Designing a minibinder against a DjlA N-terminal domain protein

The target is a co-chaperone DjlA N-terminal domain-containing protein from a Gammaproteobacteria bacterium.

Target sequence: MSPFSFLTKIFGGDTSLTGDEQVKLFEELMFLTLSRASRSDLDISSVEVELVQRILKESAGIDATEQEIRTAGQSELYEVAPLDKYVAKASKRLTVDQRRTLVTALYDVIGVDGKVTTTEAEFFDHIANAVHLRPVELMGAQIEQGHD

Starting binder sequence: NPELYAIIKYLAFWRAVLLRKRKKLRRKIRRRRRSGEELEELRAAERKAEEQIREVREVLAIAIAMYRAQ

A model of the two together, with the target as the first chain:
């Protein structure tokens, strides 16, 4: 059974998702995107894969092994179509909170050590645009946390 | 407020990425060896990057002001 069944389902057609399926779609997208981000620097190490593993757990409660992350980073899924097209199509079915979680988690993987290659910057830019999250939407809860 | 601080860091990073993108696009536009259609696409991408930079800067300023006020 494909580990990306819901991503494959929505990319192949406009299919309505149940609430449970929608959450699974978000988890698949998180897993695929962050795993791909570790590969995008082309120097994957156990430390970098361990960072992805930690961020997946912290940001989305996803338990993934290092091998699963390495395999997903090399997934044939994005050989069929660019990852940003999968992200764009999936993001139409995600909440603002889920989209915020995705982009902040991506930042945590790519930007943690303060050094960003041209490839990593381009990857981040492509994903951030595909998610369709405006900067003001990052502030959503902060803006609405006003005084009584 | 650790959540607000995380938002500030994210926005600062995104700003840096966008500034780098704008610089690259401006360089490509200056080379003048492109078709009219290709040049139009590059200019449209530059305008989008400029708009994104302005929005990120504005929200970042608000986030920093909120962070300092707490």

All structures and effects on binding are computed, not measured, and reflect how a structure prediction model judges the interface.

1. Val17Tyr + Lys21His, in the binder's first helix, decreases predicted affinity relative to the starting design. Val17 rests against target Ala121, and the larger tyrosine also reaches target Glu122 and Asp125. Lys21, however, has a salt bridge with Asp125 that the shorter, mostly neutral histidine does not replace. The lost charge pair is a plausible cause, although the tyrosine may contribute. The starting design remains the running best.

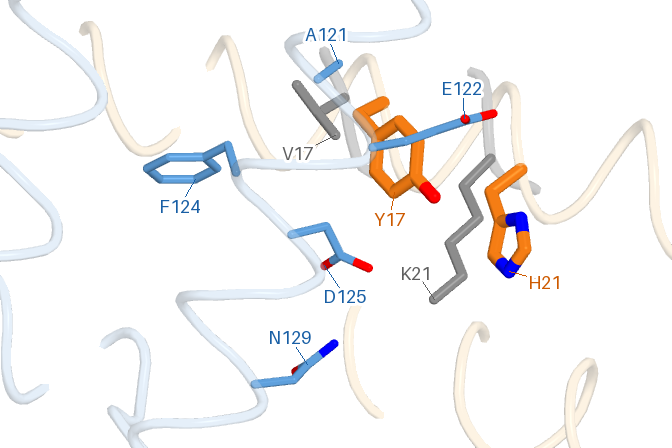
Val17Tyr + Lys21His near target Ala121, Glu122 and Asp125, with old side chains in gray, new ones in orange and target residues in blue. Here and below, any dashes link polar atoms that lie close in one sampled model; the text counts only contacts that most of the models share.

2. Ala16Lys + Arg20Met + Glu55Gln brings a predicted gain and becomes the running best. In the first helix, Lys16 reaches the target where alanine does not, touching its loop residue Val116 and hydrogen bonding to the backbone of its Gly114. Met20 trades arginine's hydrogen bond to the Val116 backbone for nonpolar contact with target Val116 and Ala121. In the second helix, Gln55 stays against target Pro135 but gives up a salt bridge with target Arg134. A better fit along the loop may explain the gain, but no edit can be credited individually.

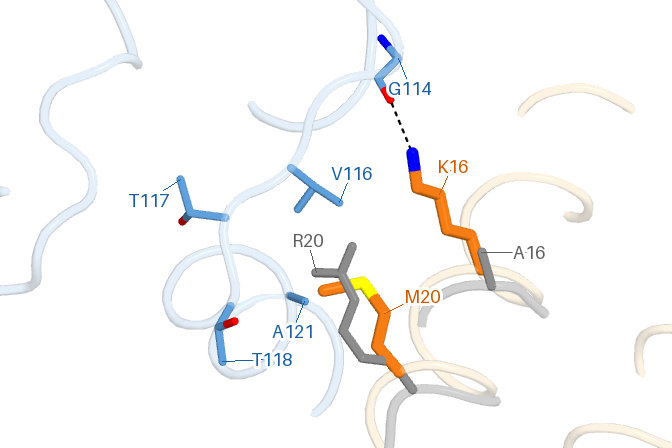
Arg20Met + Ala16Lys beside target Gly114, Val116 and Ala121.

3. Met20Gln + Lys48His is predicted to be advantageous, and both edits are carried forward. Gln20 only grazes target Val116 and Ala121, where methionine sits more closely. Position 48, in the second helix, just brushes target Asn129 before and after. A polar residue may suit the rim at position 20, but the contacts do not explain the gain.

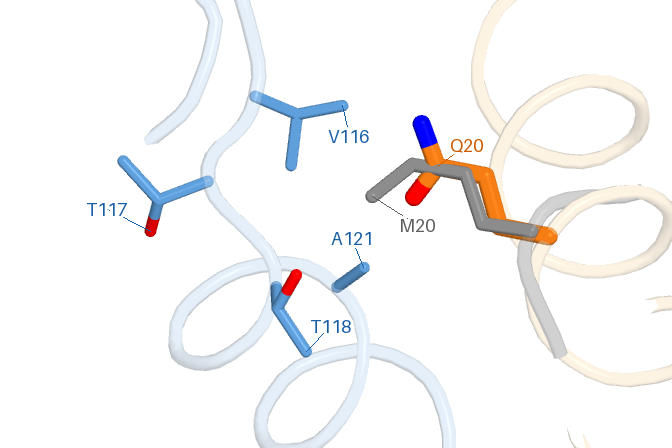
Met20Gln near target Val116, Thr117, Thr118 and Ala121.

4. With Lys16Arg + Lys24Ala, predicted affinity decreases, so neither edit is kept. In the running best, Lys16 lies against target Val116, whereas arginine hydrogen bonds to the backbone of target Gly114. Farther along the first helix, alanine removes the salt bridge from Lys24 to target Glu122. As in step 1, the loss accompanies the removal of a positive charge facing an acidic target residue, though again a second edit could be responsible.

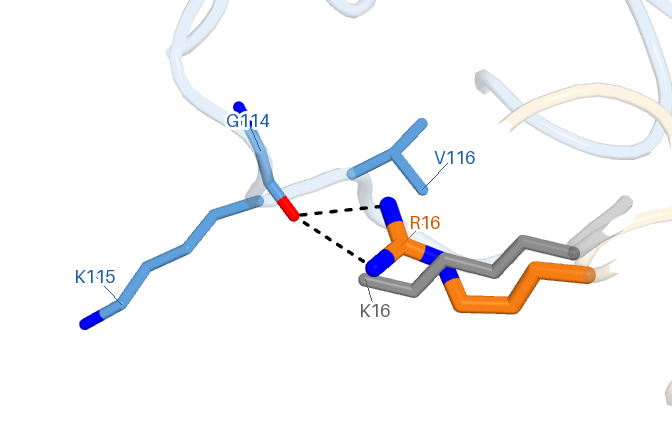
Lys16Arg beside target Gly114, Lys115 and Val116.

5. Leu42Ala leaves predicted affinity about the same. This second-helix position makes no lasting contact with the target as leucine or alanine, and both residues favor helices, which probably explains the indifference. The running best retains Leu42.

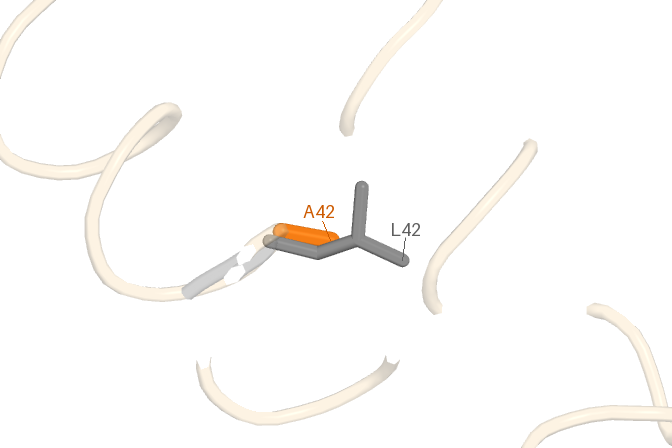
Leu42Ala, with no target residue close enough to be drawn.

6. Phe13Tyr + Trp14Leu + Gln52Thr produces a large predicted loss and is dropped. In the first helix, Phe13 sits among target Tyr107, Ile110, Val116 and Phe124. Tyrosine exchanges the Ile110 contact for target Gly111 and brings a hydroxyl into largely nonpolar surroundings. Trp14 spans target Phe124, Ala128, Arg134, Pro135 and Leu138, of which leucine reaches only Phe124. In the second helix, Thr52 loses glutamine's hydrogen bond to target Asn129. Each edit has a plausible cost, and this step cannot separate them.

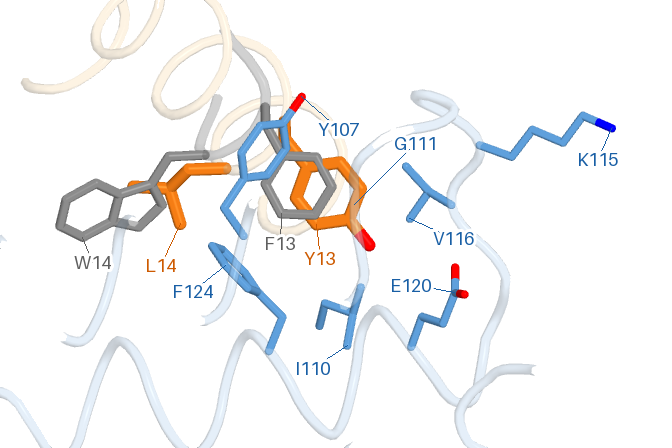
Phe13Tyr + Trp14Leu with target Tyr107, Ile110, Gly111, Val116 and Phe124.

7. Glu3Tyr + Ile7Met + Phe13Met, all in the first helix, is predicted to be strongly damaging. Tyr3 makes fuller contact with target Gln142 than glutamate does, and Met7 keeps target Met139 while shifting from Gln142 to target Leu138. Met13 still meets target Tyr107 and Phe124 but loses Ile110 and Val116. A flexible chain probably fills this pocket less well than a flat ring, although the other edits may share the blame. The running best stands.

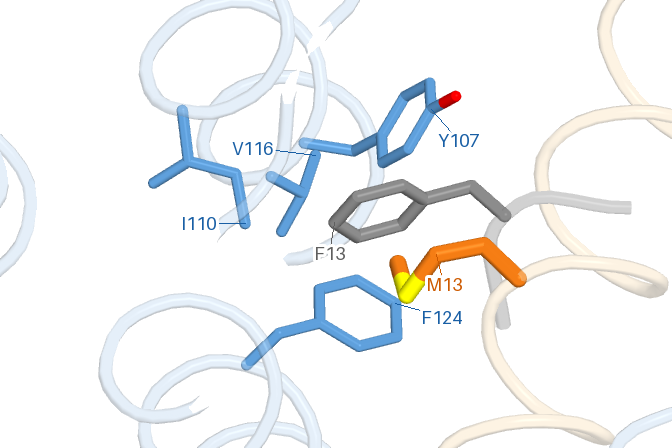
Phe13Met among target Tyr107, Ile110, Val116 and Phe124.

8. Lys16Tyr + Gln55Asn lowers predicted affinity and is not kept. Tyr16 loses lysine's contact with target Val116 and finds no stable substitute, while the shorter Asn55 still touches target Pro135. The visible change is therefore at position 16, where a rigid ring may follow the target loop less easily than lysine, but a cost at position 55 cannot be excluded.

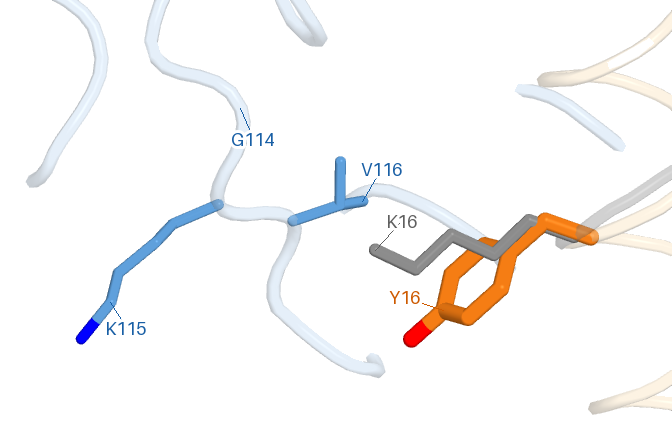
Lys16Tyr beside target Gly114, Lys115 and Val116.

9. For Glu3Arg + Phe13Leu + Gln55Thr, the result is a large predicted loss, and the running best is unchanged. Arg3 replaces a glancing contact at target Gln142 with a positive charge near target Arg100, where repulsion is likely. Leu13 keeps target Tyr107 and Val116 but loses Ile110 and Phe124, and Thr55 preserves the contact with target Pro135. Read alongside step 7, this suggests that position 13 needs size and shape as well as hydrophobicity.

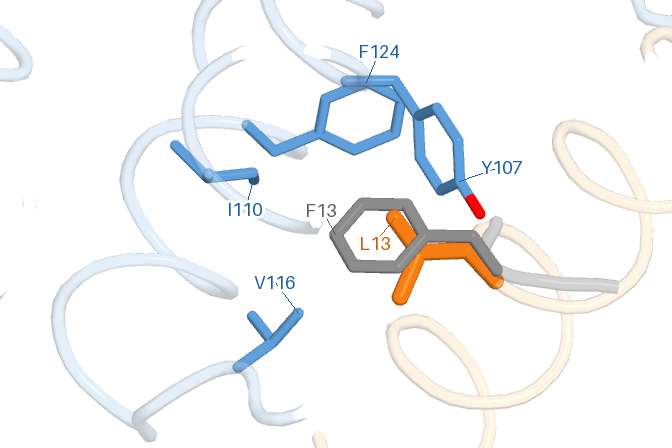
Phe13Leu among target Tyr107, Ile110, Val116 and Phe124.

10. Lys9Arg decreases predicted affinity, so Lys9 stays. Both side chains are positively charged, and both merely skim target Tyr107 from the first helix. The loss belongs to this edit alone, yet the contacts offer no explanation. A chemically conservative substitution is not necessarily a neutral one.

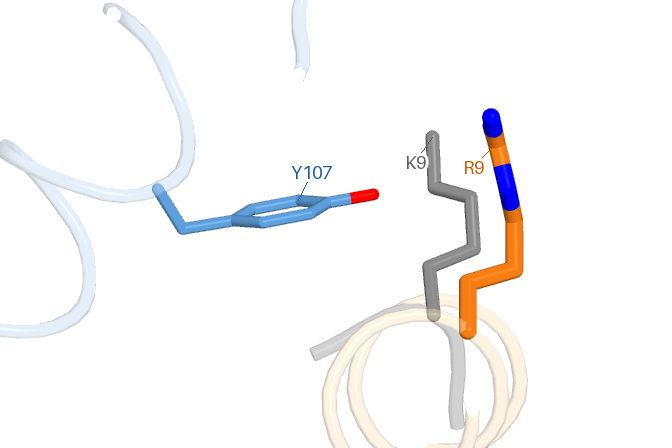
Lys9Arg next to target Tyr107.

11. Trp14Met + Ala63Val is predicted to be damaging and is discarded. Tryptophan's broad contact, running from target Phe124 and Ala128 across to Pro135 and Leu138, shrinks to a faint touch on Phe124. In the second helix, Val63 meets target Met139 just as alanine does. Loss of the large indole ring is the likelier cause, in agreement with step 6, though neither step isolates it.

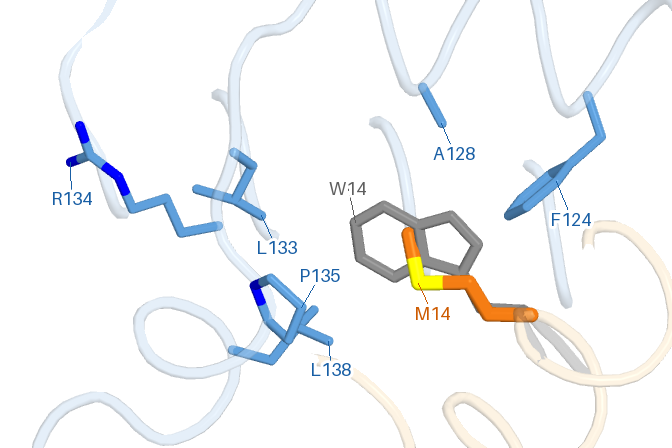
Trp14Met with target Phe124, Ala128, Pro135 and Leu138.

12. Tyr10Val increases predicted affinity and joins the running best. In the first helix, Tyr10 lies against target Thr104 and Tyr107. Valine keeps Tyr107 and exchanges Thr104 for target Leu138, while binder Lys9 settles against Tyr107. A compact nonpolar side chain may fit more comfortably here and let its neighbor approach. This single edit shows that a smaller residue can be the better one at an interface.

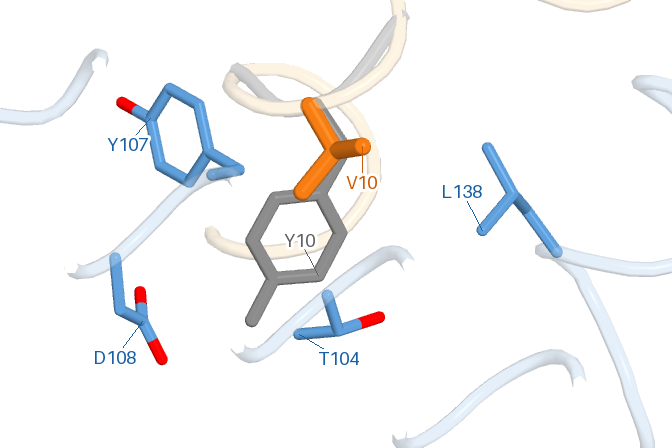
Tyr10Val near target Thr104, Tyr107, Asp108 and Leu138.

13. Lys23Arg + Lys24Arg is predicted to be tolerated, with no clear benefit, and is not adopted. Position 23, in the first helix, does not engage the target with either side chain. Arg24 preserves the salt bridge with target Glu122 and adds packing against that residue and target Thr118.

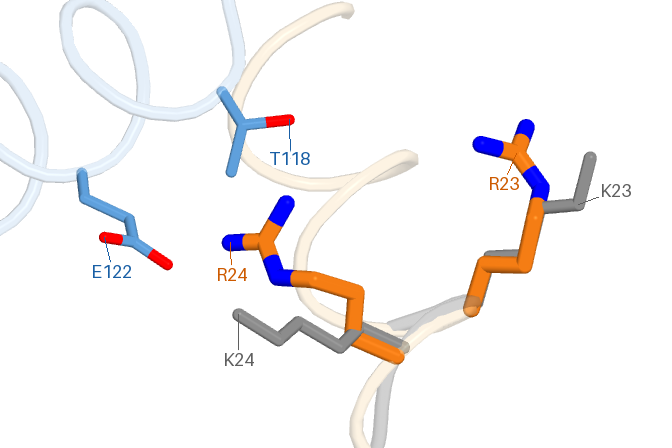
Lys23Arg + Lys24Arg with target Thr118 and Glu122.

14. Lys24Arg alone makes no appreciable difference to predicted affinity, so Lys24 remains. Arginine again holds the salt bridge and lies against target Thr118 and Glu122. Either positive side chain appears adequate here, and extra contact need not bring a predicted gain.

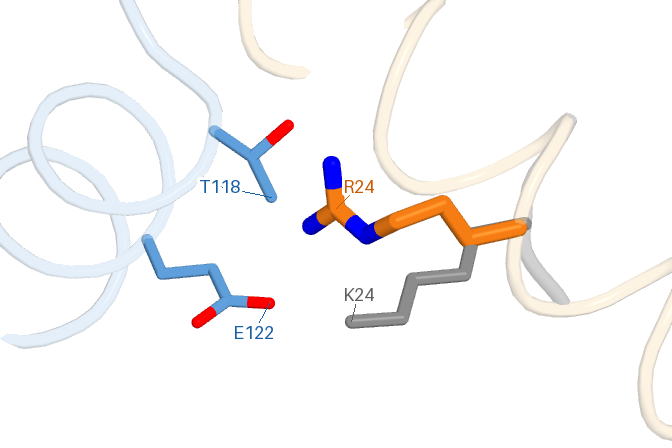
Lys24Arg beside target Thr118 and Glu122.

15. Lys9Arg + Ala63Trp + Met66Ile gives a predicted loss and is set aside. Arg9 adds hydrogen bonds to target Tyr107 and the backbone of target Val112, and Trp63 extends from target Met139 to Gln142. Near the end of the second helix, however, Ile66 loses methionine's contacts with target Met139, Gln142 and Gly146. Binder Asn1 and Leu4 also let go of Gln142, perhaps displaced by the tryptophan. Since Lys9Arg is unfavorable alone in step 10, the loss cannot be assigned to this end of the interface with confidence.

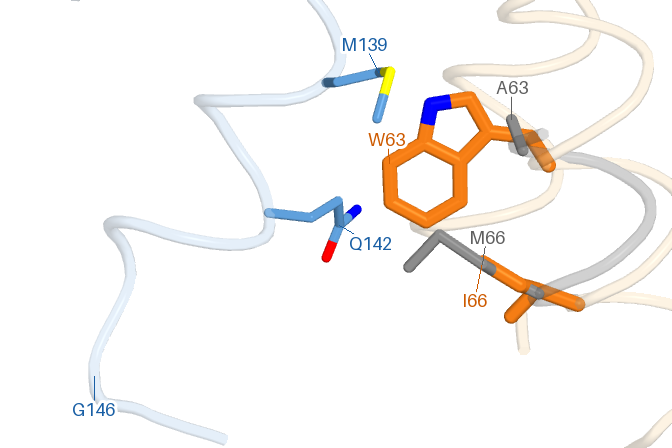
Ala63Trp + Met66Ile near target Met139, Gln142 and Gly146.

16. Lys24Arg + Arg34Leu is predicted to be roughly neutral, and the running best is retained. Arg24 once more pairs with target Glu122 and rests against it. Position 34 lies in the loop between the binder's helices and has no lasting target contact as either residue, which may be why removing its charge matters little.

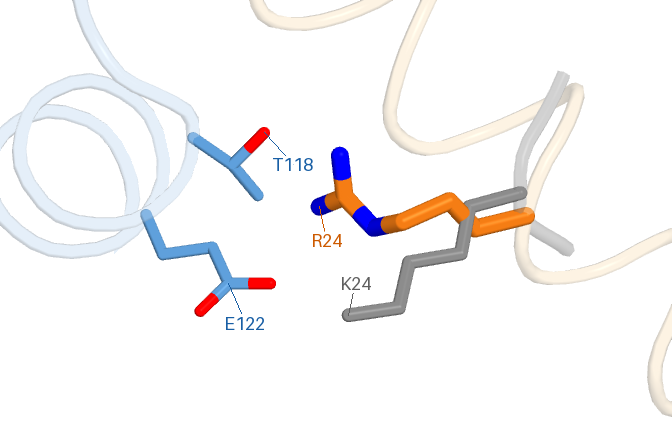
Lys24Arg with target Thr118 and Glu122.

17. With Phe13Val + Val56Met, predicted affinity falls sharply, and both edits are dropped. Phe13 touches target Tyr107, Ile110, Gly111, Val116 and Phe124, whereas the small valine reaches only Tyr107. Binder Lys16 also loses its hydrogen bond to target Gly114, and binder Val17 its contact with Phe124. In the second helix, Met56 meets target Pro135 as valine does, so an underfilled pocket at position 13 is the more likely explanation.

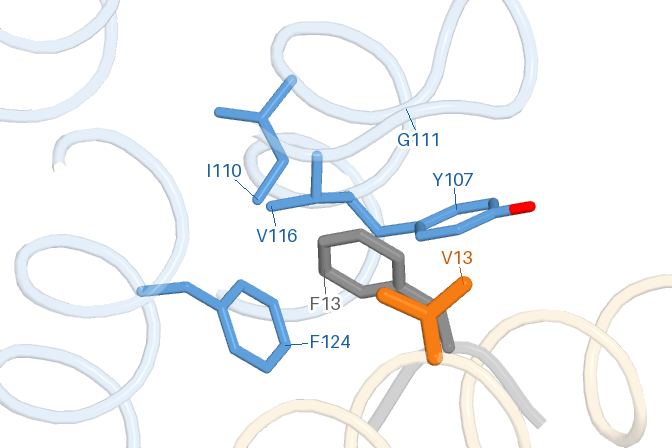
Phe13Val among target Tyr107, Ile110, Gly111, Val116 and Phe124.

18. Arg57Glu leaves predicted affinity essentially unchanged and is not carried forward. Neither side chain engages the target from this second-helix position, which is probably why even a reversal of charge is tolerated.

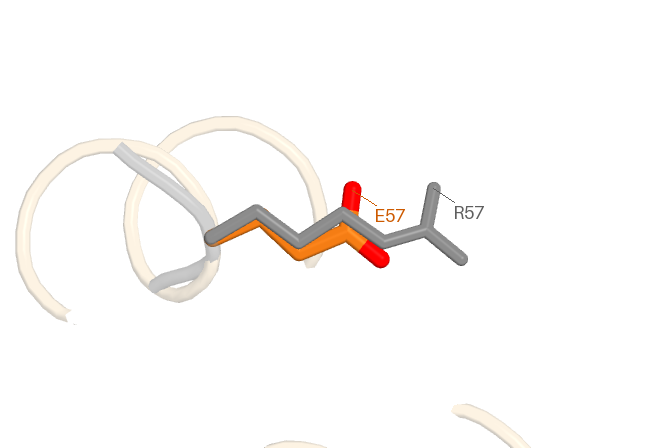
Arg57Glu, with no target residue near enough to be shown.

The best design overall comes from step 12 and differs from the start by Tyr10Val + Ala16Lys + Arg20Gln + Lys48His + Glu55Gln. Its predicted gain over the starting design is large, and its interface is modelled with confidence.

Final binder sequence: NPELYAIIKVLAFWRKVLLQKRKKLRRKIRRRRRSGEELEELRAAERHAEEQIRQVREVLAIAIAMYRAQ

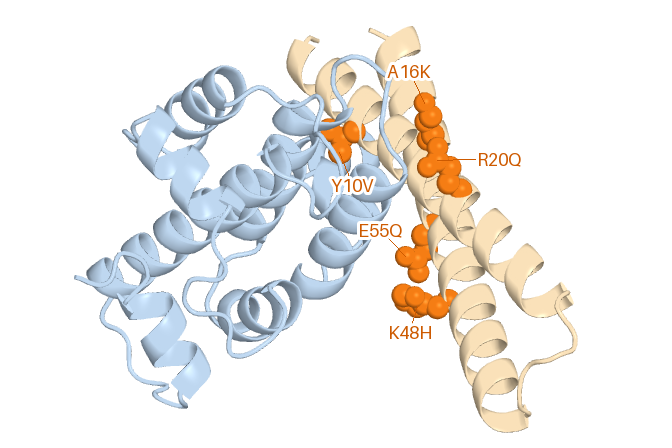
The whole final complex, with the target in pale blue, the binder in pale orange and the side chains that differ from the start as orange spheres.

For this target, the predictions favor an interface centered on binder Phe13 and Trp14. Phenylalanine fills the pocket among target Tyr107, Ile110, Val116 and Phe124, and tryptophan stretches from Phe124 to target Pro135 and Leu138. Every design replacing Phe13 shows a large predicted loss, and both replacing Trp14 also lose, although other edits always accompany these changes. Beside this core, compact valine is favored over tyrosine at position 10. Binder Ile7, Leu11, Val56, Val59, Ala63 and Met66 extend the nonpolar surface over the target helix bearing Pro135, Leu138 and Met139.

Around the core, the favored designs keep positive side chains at binder positions 21 and 24, facing target Asp125 and Glu122, with lysine or arginine serving about equally at 24. They have lysine at 16 beside the target's Gly114 loop, glutamine at 20 and 55, and Gln52 paired with target Asn129, though none of these last choices is tested alone. The predictions argue against shrinking the central aromatic residues, removing the charges at 21 and 24, or placing arginine at 9, and they show little to gain from the edits tried away from the interface at 23, 34, 42 and 57.